# Nanobody mutations against a bacterial IS200-like transposase domain

The target is a bacterial transposase IS200-like domain-containing protein.

Target sequence: MKYDPAKHHRQSIRLKGYDYTSSGAYFITLCTHQRQCLFGEIVAGEMQLNLYGAIVAEEWQRTPEIRPNFAIDDWIVMPNHFHGIVIIDHSDRFDQNDRSLPAERTHSSAPLPNSLHRRPQSLSSFVAGFKSITTKRINTIRNAAGTPVWQRNYYERIIRDRDSAAKIRQYIQKNPSVWAQDQLHPNNP

Starting nanobody, numbered sequentially along the chain: QVQLQESGGGLVQAGGSLRLSCTASGRTRSTYVMGWFRQAPGKEREFVATVRLLFGDTDYADSVKGRFTISRDNAKNTVYLQMNSLKPEDTAVYYCAAIRPASYGPSAGIVYWGQGTQVTVSS

Co-folded model of the target and the binder:
């Protein structure tokens, strides 16, 4: 049973005390298999979604219907990757004393060992489901059952404060206009 | 879908205060950004304030900074606009809004609107 005296102060908390963030907020990046520009192209600094990219955007926006304890903040579909901010509310399972949770890491969509089951399992199972349904729908259209759409791993970073969230939102917003310099661009090593 | 219901409008003297409320119902987990907009007669609807679900981040129009405060109570699915030091120029219909987070695609920027509540500031 964890102790949280900040829960009894005010709703204007403060990262530790707000009720809806027991599992926290995460910035995630999903990349396509072999960095293929499967979702569309950047034209004049703006993302132009194709049909596959539109499926990704549609399924992402269904998050609150599929996972009631999940919410989304800013996101973007890029030609060969996806960025999104996810908020997870697992109020009765989050251990506030788990200070060893790293700020950034690369994760498989498969569940990971013990220290991650309380948060990243919930996130990683969501990511696995999202990859699965988008893959199924895209492969139906392109008549390519069993063909991978996504890389197996994904990038995850905990968002711990307002400044970090603001910088991540700005990065998401600018992503199409700086696509040529993006580390995920096919021409970059 | 999300339904938004405003309350708290009315007539107030210049220098006075009002507190608007907006309660969301329906699929309230899709209210990631909530805010207030206003429309004076013969003018375009203009931004007043927003508050995000994540960290409660707020943003304000320059014309109301320091006088208006937006807040949200996620347990009640309610957003508030505390309006202090009201001026006749603040007279408008105030609309609550639910705004999708920024993205690129056909659904980007979709907003659900309330019906509006009249605020009239007399001199």
């Amino acid at each position: 049973m964890k102790y949280d005296p900040a829960k009894h102060h005010r709703q204007s908390i403060r990262l530790k005390g707000y009720d809806y963030t027991s599992s926290g907020a995460y910035f995630i990046t999903l990349c396509t298999h072999q960095r293929q520009c499967l979702f569309g192209e950047i034209v004049a600094g703006e993302m132009q979604l194709n049909l596959y990219g539109a499926i990704v955007a549609e399924e992402w926006q269904r998050t609150p219907e599929i996972r009631p304890n999940f919410a989304i903040d800013d996101w973007i579909v890029m030609p060969n990757h996806f960025h999104g901010i996810v908020i997870i509310d697992h109020s009765d399972r989050f251990d506030q004393n788990d200070r060893s949770l790293p700020a950034e890491r690369t994760h498989s969509s498969a569940p990971l060992p013990n220290s991650l089951h309380r948060r990243p399992q919930s996130l990683s199972s969501f990511v696995a489901g999202f990859k699965s349904i988008t893959t199924k729908r895209i492969n139906t259209i392109r008549n390519a059952a069993g063909t991978p759409v996504w890389q197996r791993n994904y990038y995850e970073r905990i968002i711990r404060d307002r400044d970090s969230a603001a910088k991540i939102r700005q990065y998401i917003q600018k992503n199409p206009s700086v696509w040529a310099q993006d580390q995920l661009h096919p021409n970059n090593p | 879908q999300v339904q938004l219901q405003e309350s708290g409008g009315g007539l107030v003297q210049a220098g006075g205060s009002l507190r608007l409320s907006c309660t969301a119902s329906g699929r309230t987990r899709s209210t990631y950004v909530m805010g207030w907009f206003r429309q004076a007669p013969g003018k375009e609807r203009e931004f007043v304030a927003t508050v995000r679900l994540l960290f409660g981040d707020t943003d304000y129009a320059d014309s109301v900074k320091g006088r208006f405060t937006i807040s949200r109570d996620n347990a009640k699915n309610t957003v508030y606009l505390q309006m202090n030091s009201l001026k006749p120029e603040d007279t408008a219909v105030y609309y609550c809004a639910a705004i999708r987070p920024a993205s690129y695609g056909p659904s980007a920027g979709i907003v659900y609107w309330g019906q509006g509540t009249q605020v009239t500031v007399s001199s």

All structures here are computed models, and all binding outcomes are predictions drawn from them, not measurements.

## F55→N

The binder's F55, in CDR2, lies against target Y18, I159, R160, D161, R162 and A165, and its backbone hydrogen-bonds to R162. What happens with asparagine in its place?

Predicted binding is far weaker, and the model cannot place the variant reliably. A small polar amide probably cannot replace the broad nonpolar surface of the ring. The starting design remains the baseline.

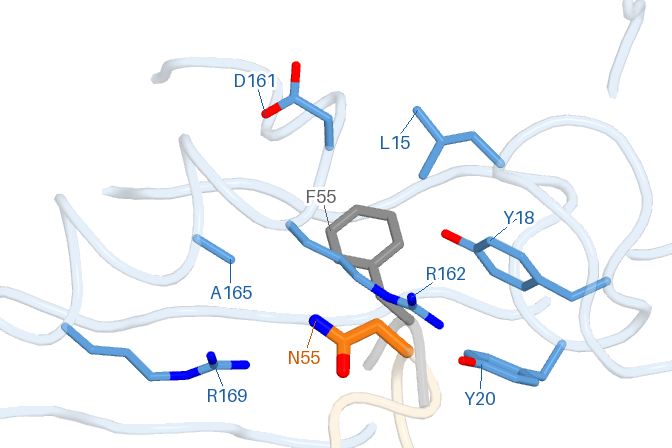
F55→N laid onto the earlier pose near target Y18, R162 and A165, with the old side chain gray, the new one orange and target residues blue. Only one of the repeated predictions is pictured each time, with dashes for its possible hydrogen bonds; the text follows the consensus of the predictions, so the two can differ.

## D57→S

Binder D57, also in CDR2, forms salt bridges with target R162 and R169. How does an uncharged serine compare?

The mutation is predicted to be neutral and is not kept. S57 only grazes the arginines, and the binder repositions, with its R29 meeting target P68 and its Y104 leaving target P176. The salt bridges may add little once the cost of displacing water is paid.

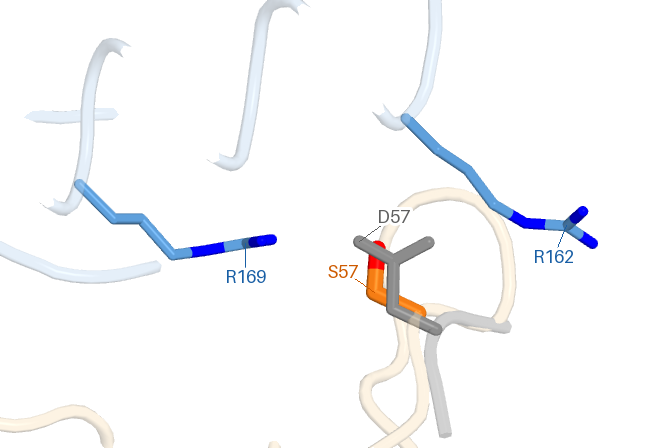
D57→S beside target R162 and R169.

## R27→F and Y32→R

In CDR1, binder R27 pairs with target E65, while binder Y32 rests against target I72. What follows from making the first aromatic and the second charged?

The variant ranks worse and is dropped. F27 finds no lasting contact, R32 lies against target A71 and I87, and binder Y104 loses target P176. Either the missing salt bridge or a charge placed on nonpolar surface could be responsible.

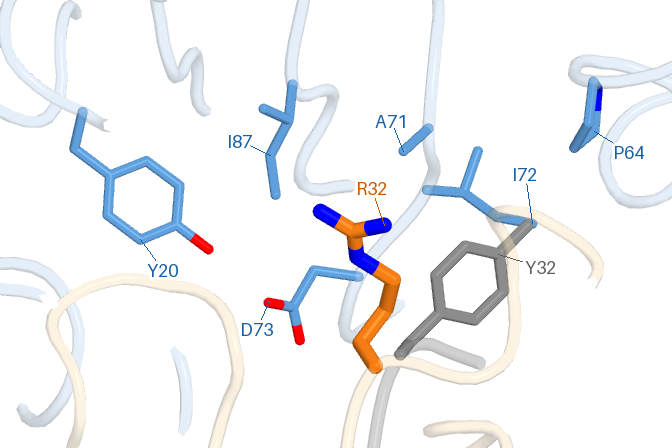
Y32→R near target A71, I72 and I87.

## L53→W and F55→L

Binder L53, in CDR2, touches target I87 and makes a backbone hydrogen bond to target Y20, while F55 sits against the target's I159–A165 stretch. How does the loop fare with a larger residue at 53 and a smaller one at 55?

The predicted effect is strongly negative, with no dependable docking, so the baseline stands. Losing the ring at 55 is a plausible cause, given the asparagine result, but tryptophan's bulk may also contribute.

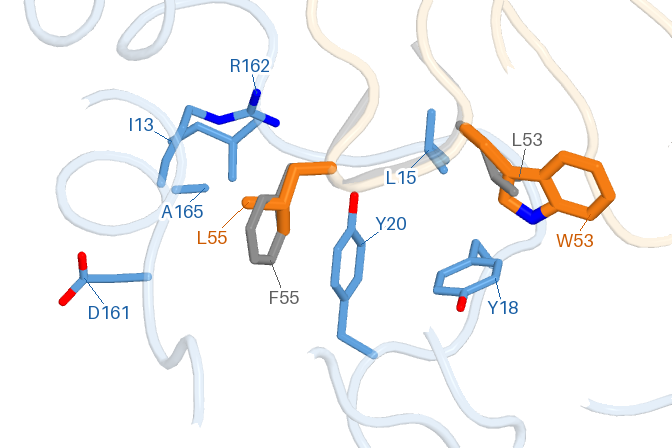
L53→W and F55→L near target Y18, Y20, R162 and A165.

## Y104→V

Binder Y104, in CDR3, contacts target I76 and P176. What does a compact valine do here?

The variant ranks about level with the baseline and is not adopted. The binder settles differently, and V104 retains I76 but not P176. The tyrosine's extra reach appears dispensable.

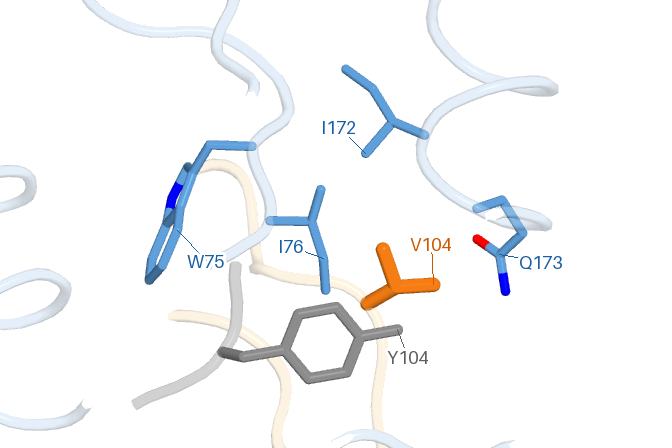
Y104→V near target W75 and I76, with the earlier binder laid onto the new pose.

## F55→L and D57→S

Binder F55 and D57 both touch target R162, and D57 also pairs with R169. What is the effect of leucine and serine together?

Predicted binding is much weaker, no trustworthy pose emerges, and the pair is discarded. Since D57→S alone is neutral, F55→L is the likelier cause. Hydrophobicity without a flat ring may be insufficient at 55.

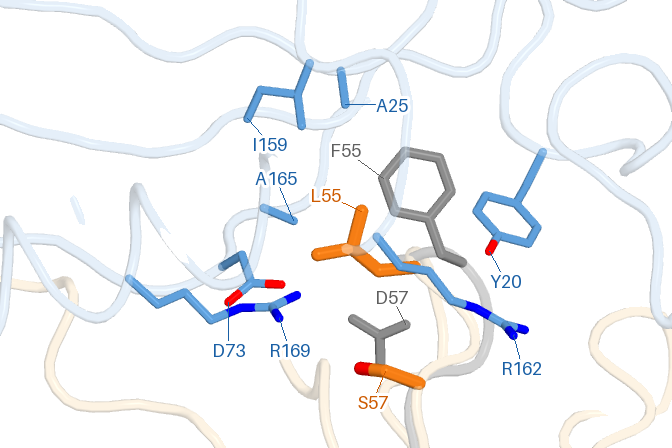
F55→L and D57→S laid onto the earlier pose near target I159, R162, A165 and R169.

## L53→Y and Y104→S

Binder L53 contacts target I87 and Y20, and binder Y104 contacts target I76 and P176. How does the design respond to gaining a tyrosine in CDR2 and giving one up in CDR3?

The variant ranks better, and both mutations enter the baseline. Y53 keeps I87 and hydrogen-bonds to target D89, while S104 has no persistent partner. The binder also moves, parting its Y32 from target I72. The new hydrogen bond is a candidate explanation, though this variant cannot separate the two mutations.

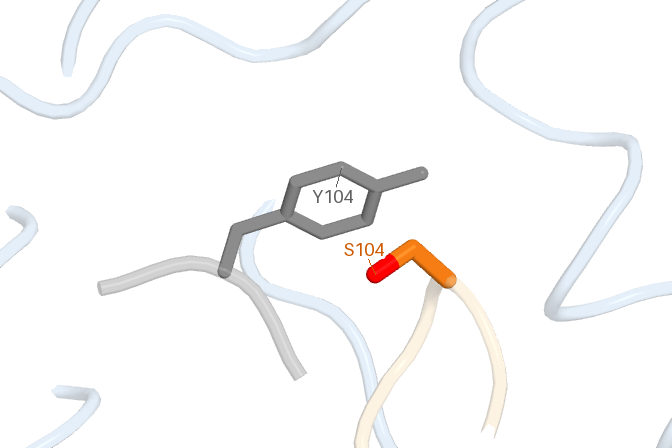
Y104→S with the earlier binder laid onto the new pose and no target residue near enough to draw.

## F55→E

In the new baseline, binder F55 still lies along target I159, R160, D161, R162 and A165. What does an acid do beside those arginines?

The mutation is computed to be highly unfavorable and is rejected. The model finds no reliable binding mode. Any attraction to the arginines probably fails to repay the lost ring, and target D161 may repel the glutamate.

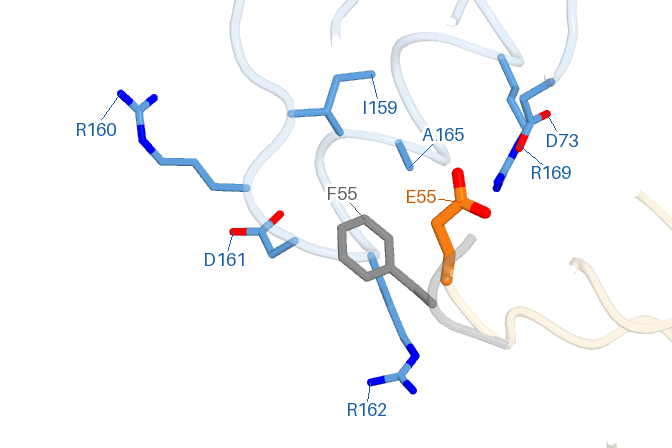
F55→E laid onto the earlier pose near target R160, D161, R162 and R169.

## T31→I

Binder T31, in CDR1, nestles against target P64 and I72. How does isoleucine, larger and nonpolar, suit these neighbors?

Predicted binding is weaker, so threonine stays. The binder reorients and I31 holds no consistent contact, although binder Y32 now reaches target A71 and I72. The site may lack room for the longer branch.

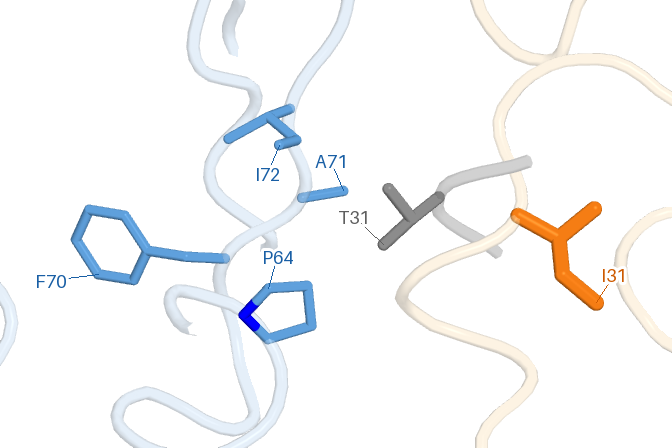
T31→I near target P64, A71 and I72.

## F55→Q and S103→L

Binder F55 covers the surface around target R162, and binder S103, in CDR3, touches target W75. What comes of glutamine at 55 with leucine at 103?

This variant ranks far worse, lacks a credible pose and is set aside. The result resembles the other replacements of F55, so it says little about leucine at 103.

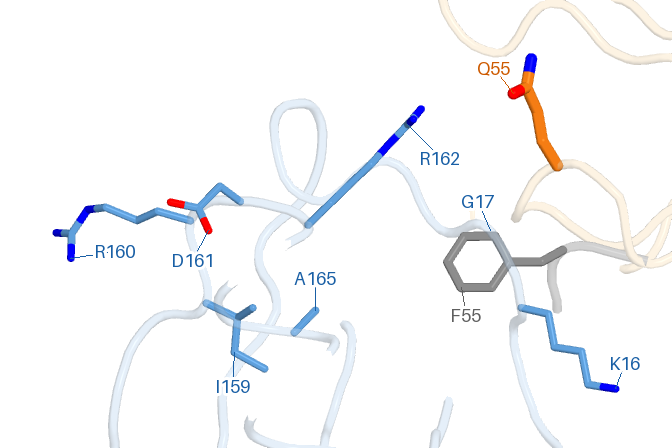
F55→Q near target I159, R160, D161, R162 and A165.

## S103→Q

Binder S103 offers target W75 only a short side chain. What changes with a longer polar one?

The predicted effect is negligible, and the baseline keeps serine. In an altered pose, Q103 touches both W75 and target I76. The position seems to have room, but the added contact brings no evident gain.

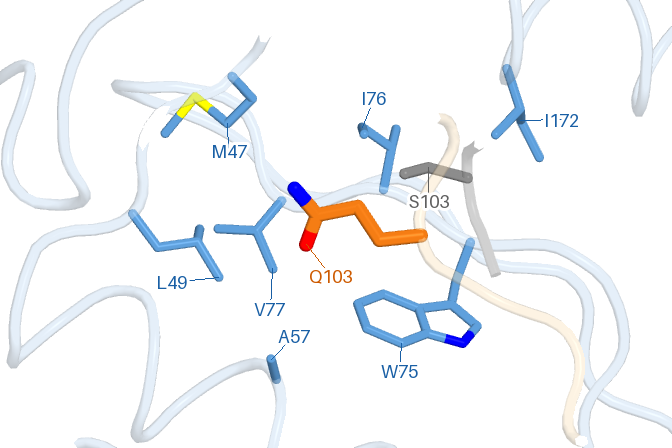
S103→Q near target M47, W75 and I76.

## Y53→L

Binder Y53 lies against target I87 and hydrogen-bonds to D89. What happens if leucine returns while S104 stays?

The reversal is predicted to be deleterious and is not kept. L53 still touches I87 but cannot bond to D89, and as the binder moves, its P101 leaves target D73. This isolates position 53 and supports crediting tyrosine for the earlier gain.

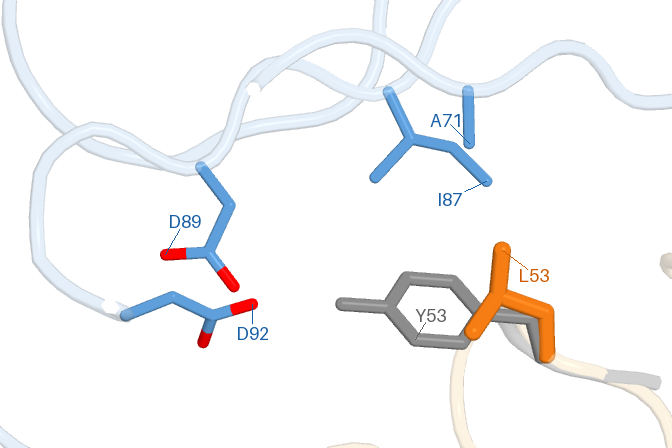
Y53→L near target A71, I87 and D89.

## Y53→A

Binder Y53 presents its ring to target I87 and its hydroxyl to D89. How does the design fare with only a methyl group there?

It ranks worse, and tyrosine is retained. A53 makes no sustained contact, presumably because it is too short to reach either partner.

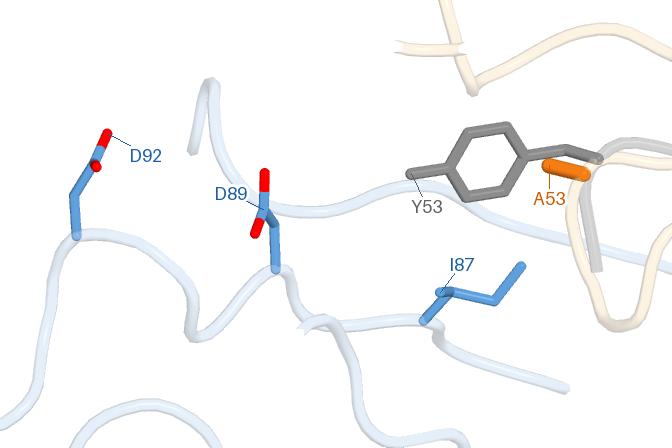
Y53→A near target I87, D89 and D92.

## S30→R

Binder S30, in CDR1, just brushes target A71. What does a long, positively charged arginine do here?

Predicted binding is stronger, and R30 joins the baseline. It forms a salt bridge with target D92 and hydrogen-bonds to the backbone of target P68. Binder T31 also gains a hydrogen bond to the backbone of target I72. Arginine's length probably brings it to partners beyond serine's reach, steadying the loop.

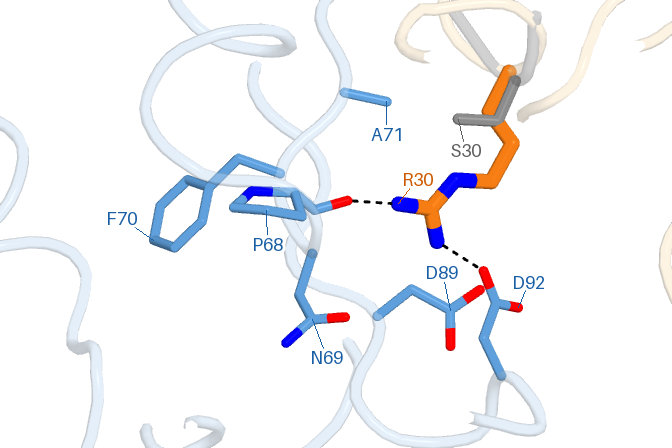
S30→R near target P68, A71, D89 and D92.

## Y53→D

With R30 present, binder Y53 touches target A71 and I87 and still bonds to D89. How does aspartate compare?

The mutation is computed to be unfavorable, leaving the baseline unchanged. D53 only skims I87, and binder T31 loses its bond to the target's I72 backbone. A short acid probably covers the nonpolar patch poorly and may be repelled by target D89 and D92.

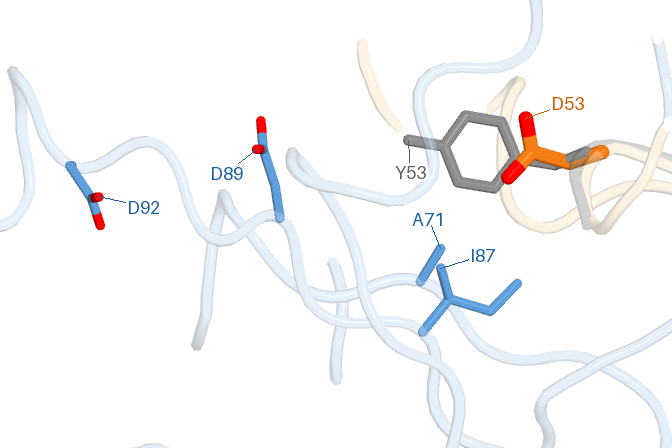
Y53→D near target A71, I87, D89 and D92.

## The resulting design

The best design carries S30→R, L53→Y and Y104→S. It ranks far better than the start, and its predicted interface is moderately confident.

Final sequence: QVQLQESGGGLVQAGGSLRLSCTASGRTRRTYVMGWFRQAPGKEREFVATVRYLFGDTDYADSVKGRFTISRDNAKNTVYLQMNSLKPEDTAVYYCAAIRPASSGPSAGIVYWGQGTQVTVSS

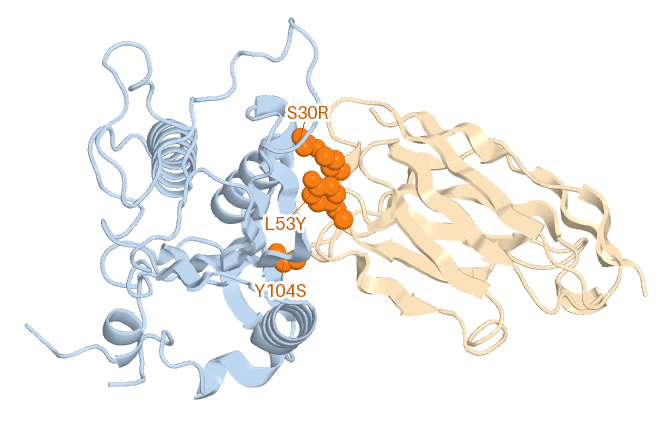
The final complex, with the target pale blue, the binder pale orange and the side chains that differ from the start as orange spheres.

## What the predictions favor

The predictions favor a binder anchored by CDR2. Phenylalanine at 55 covers the target surface around I159, R162 and A165, and every variant replacing it ranks far worse. At 53, tyrosine combines a ring for target A71 and I87 with a hydrogen-bond donor for D89. Binder R52 pairs with target D73 and D74, and binder L54 meets target A25 and I87, though neither is tested by mutation.

In CDR1, the models prefer a long, positive side chain at 30, reaching target D92 and the P68 backbone, and a compact threonine at 31 against P64 and I72. Binder positions 57, 103 and 104 appear more tolerant, with S104 resting against target M47 and I76 in the final model.

The changes to avoid are removing the ring at 55, placing leucine, alanine or aspartate at 53, enlarging 31 to isoleucine, and combining R27→F with Y32→R.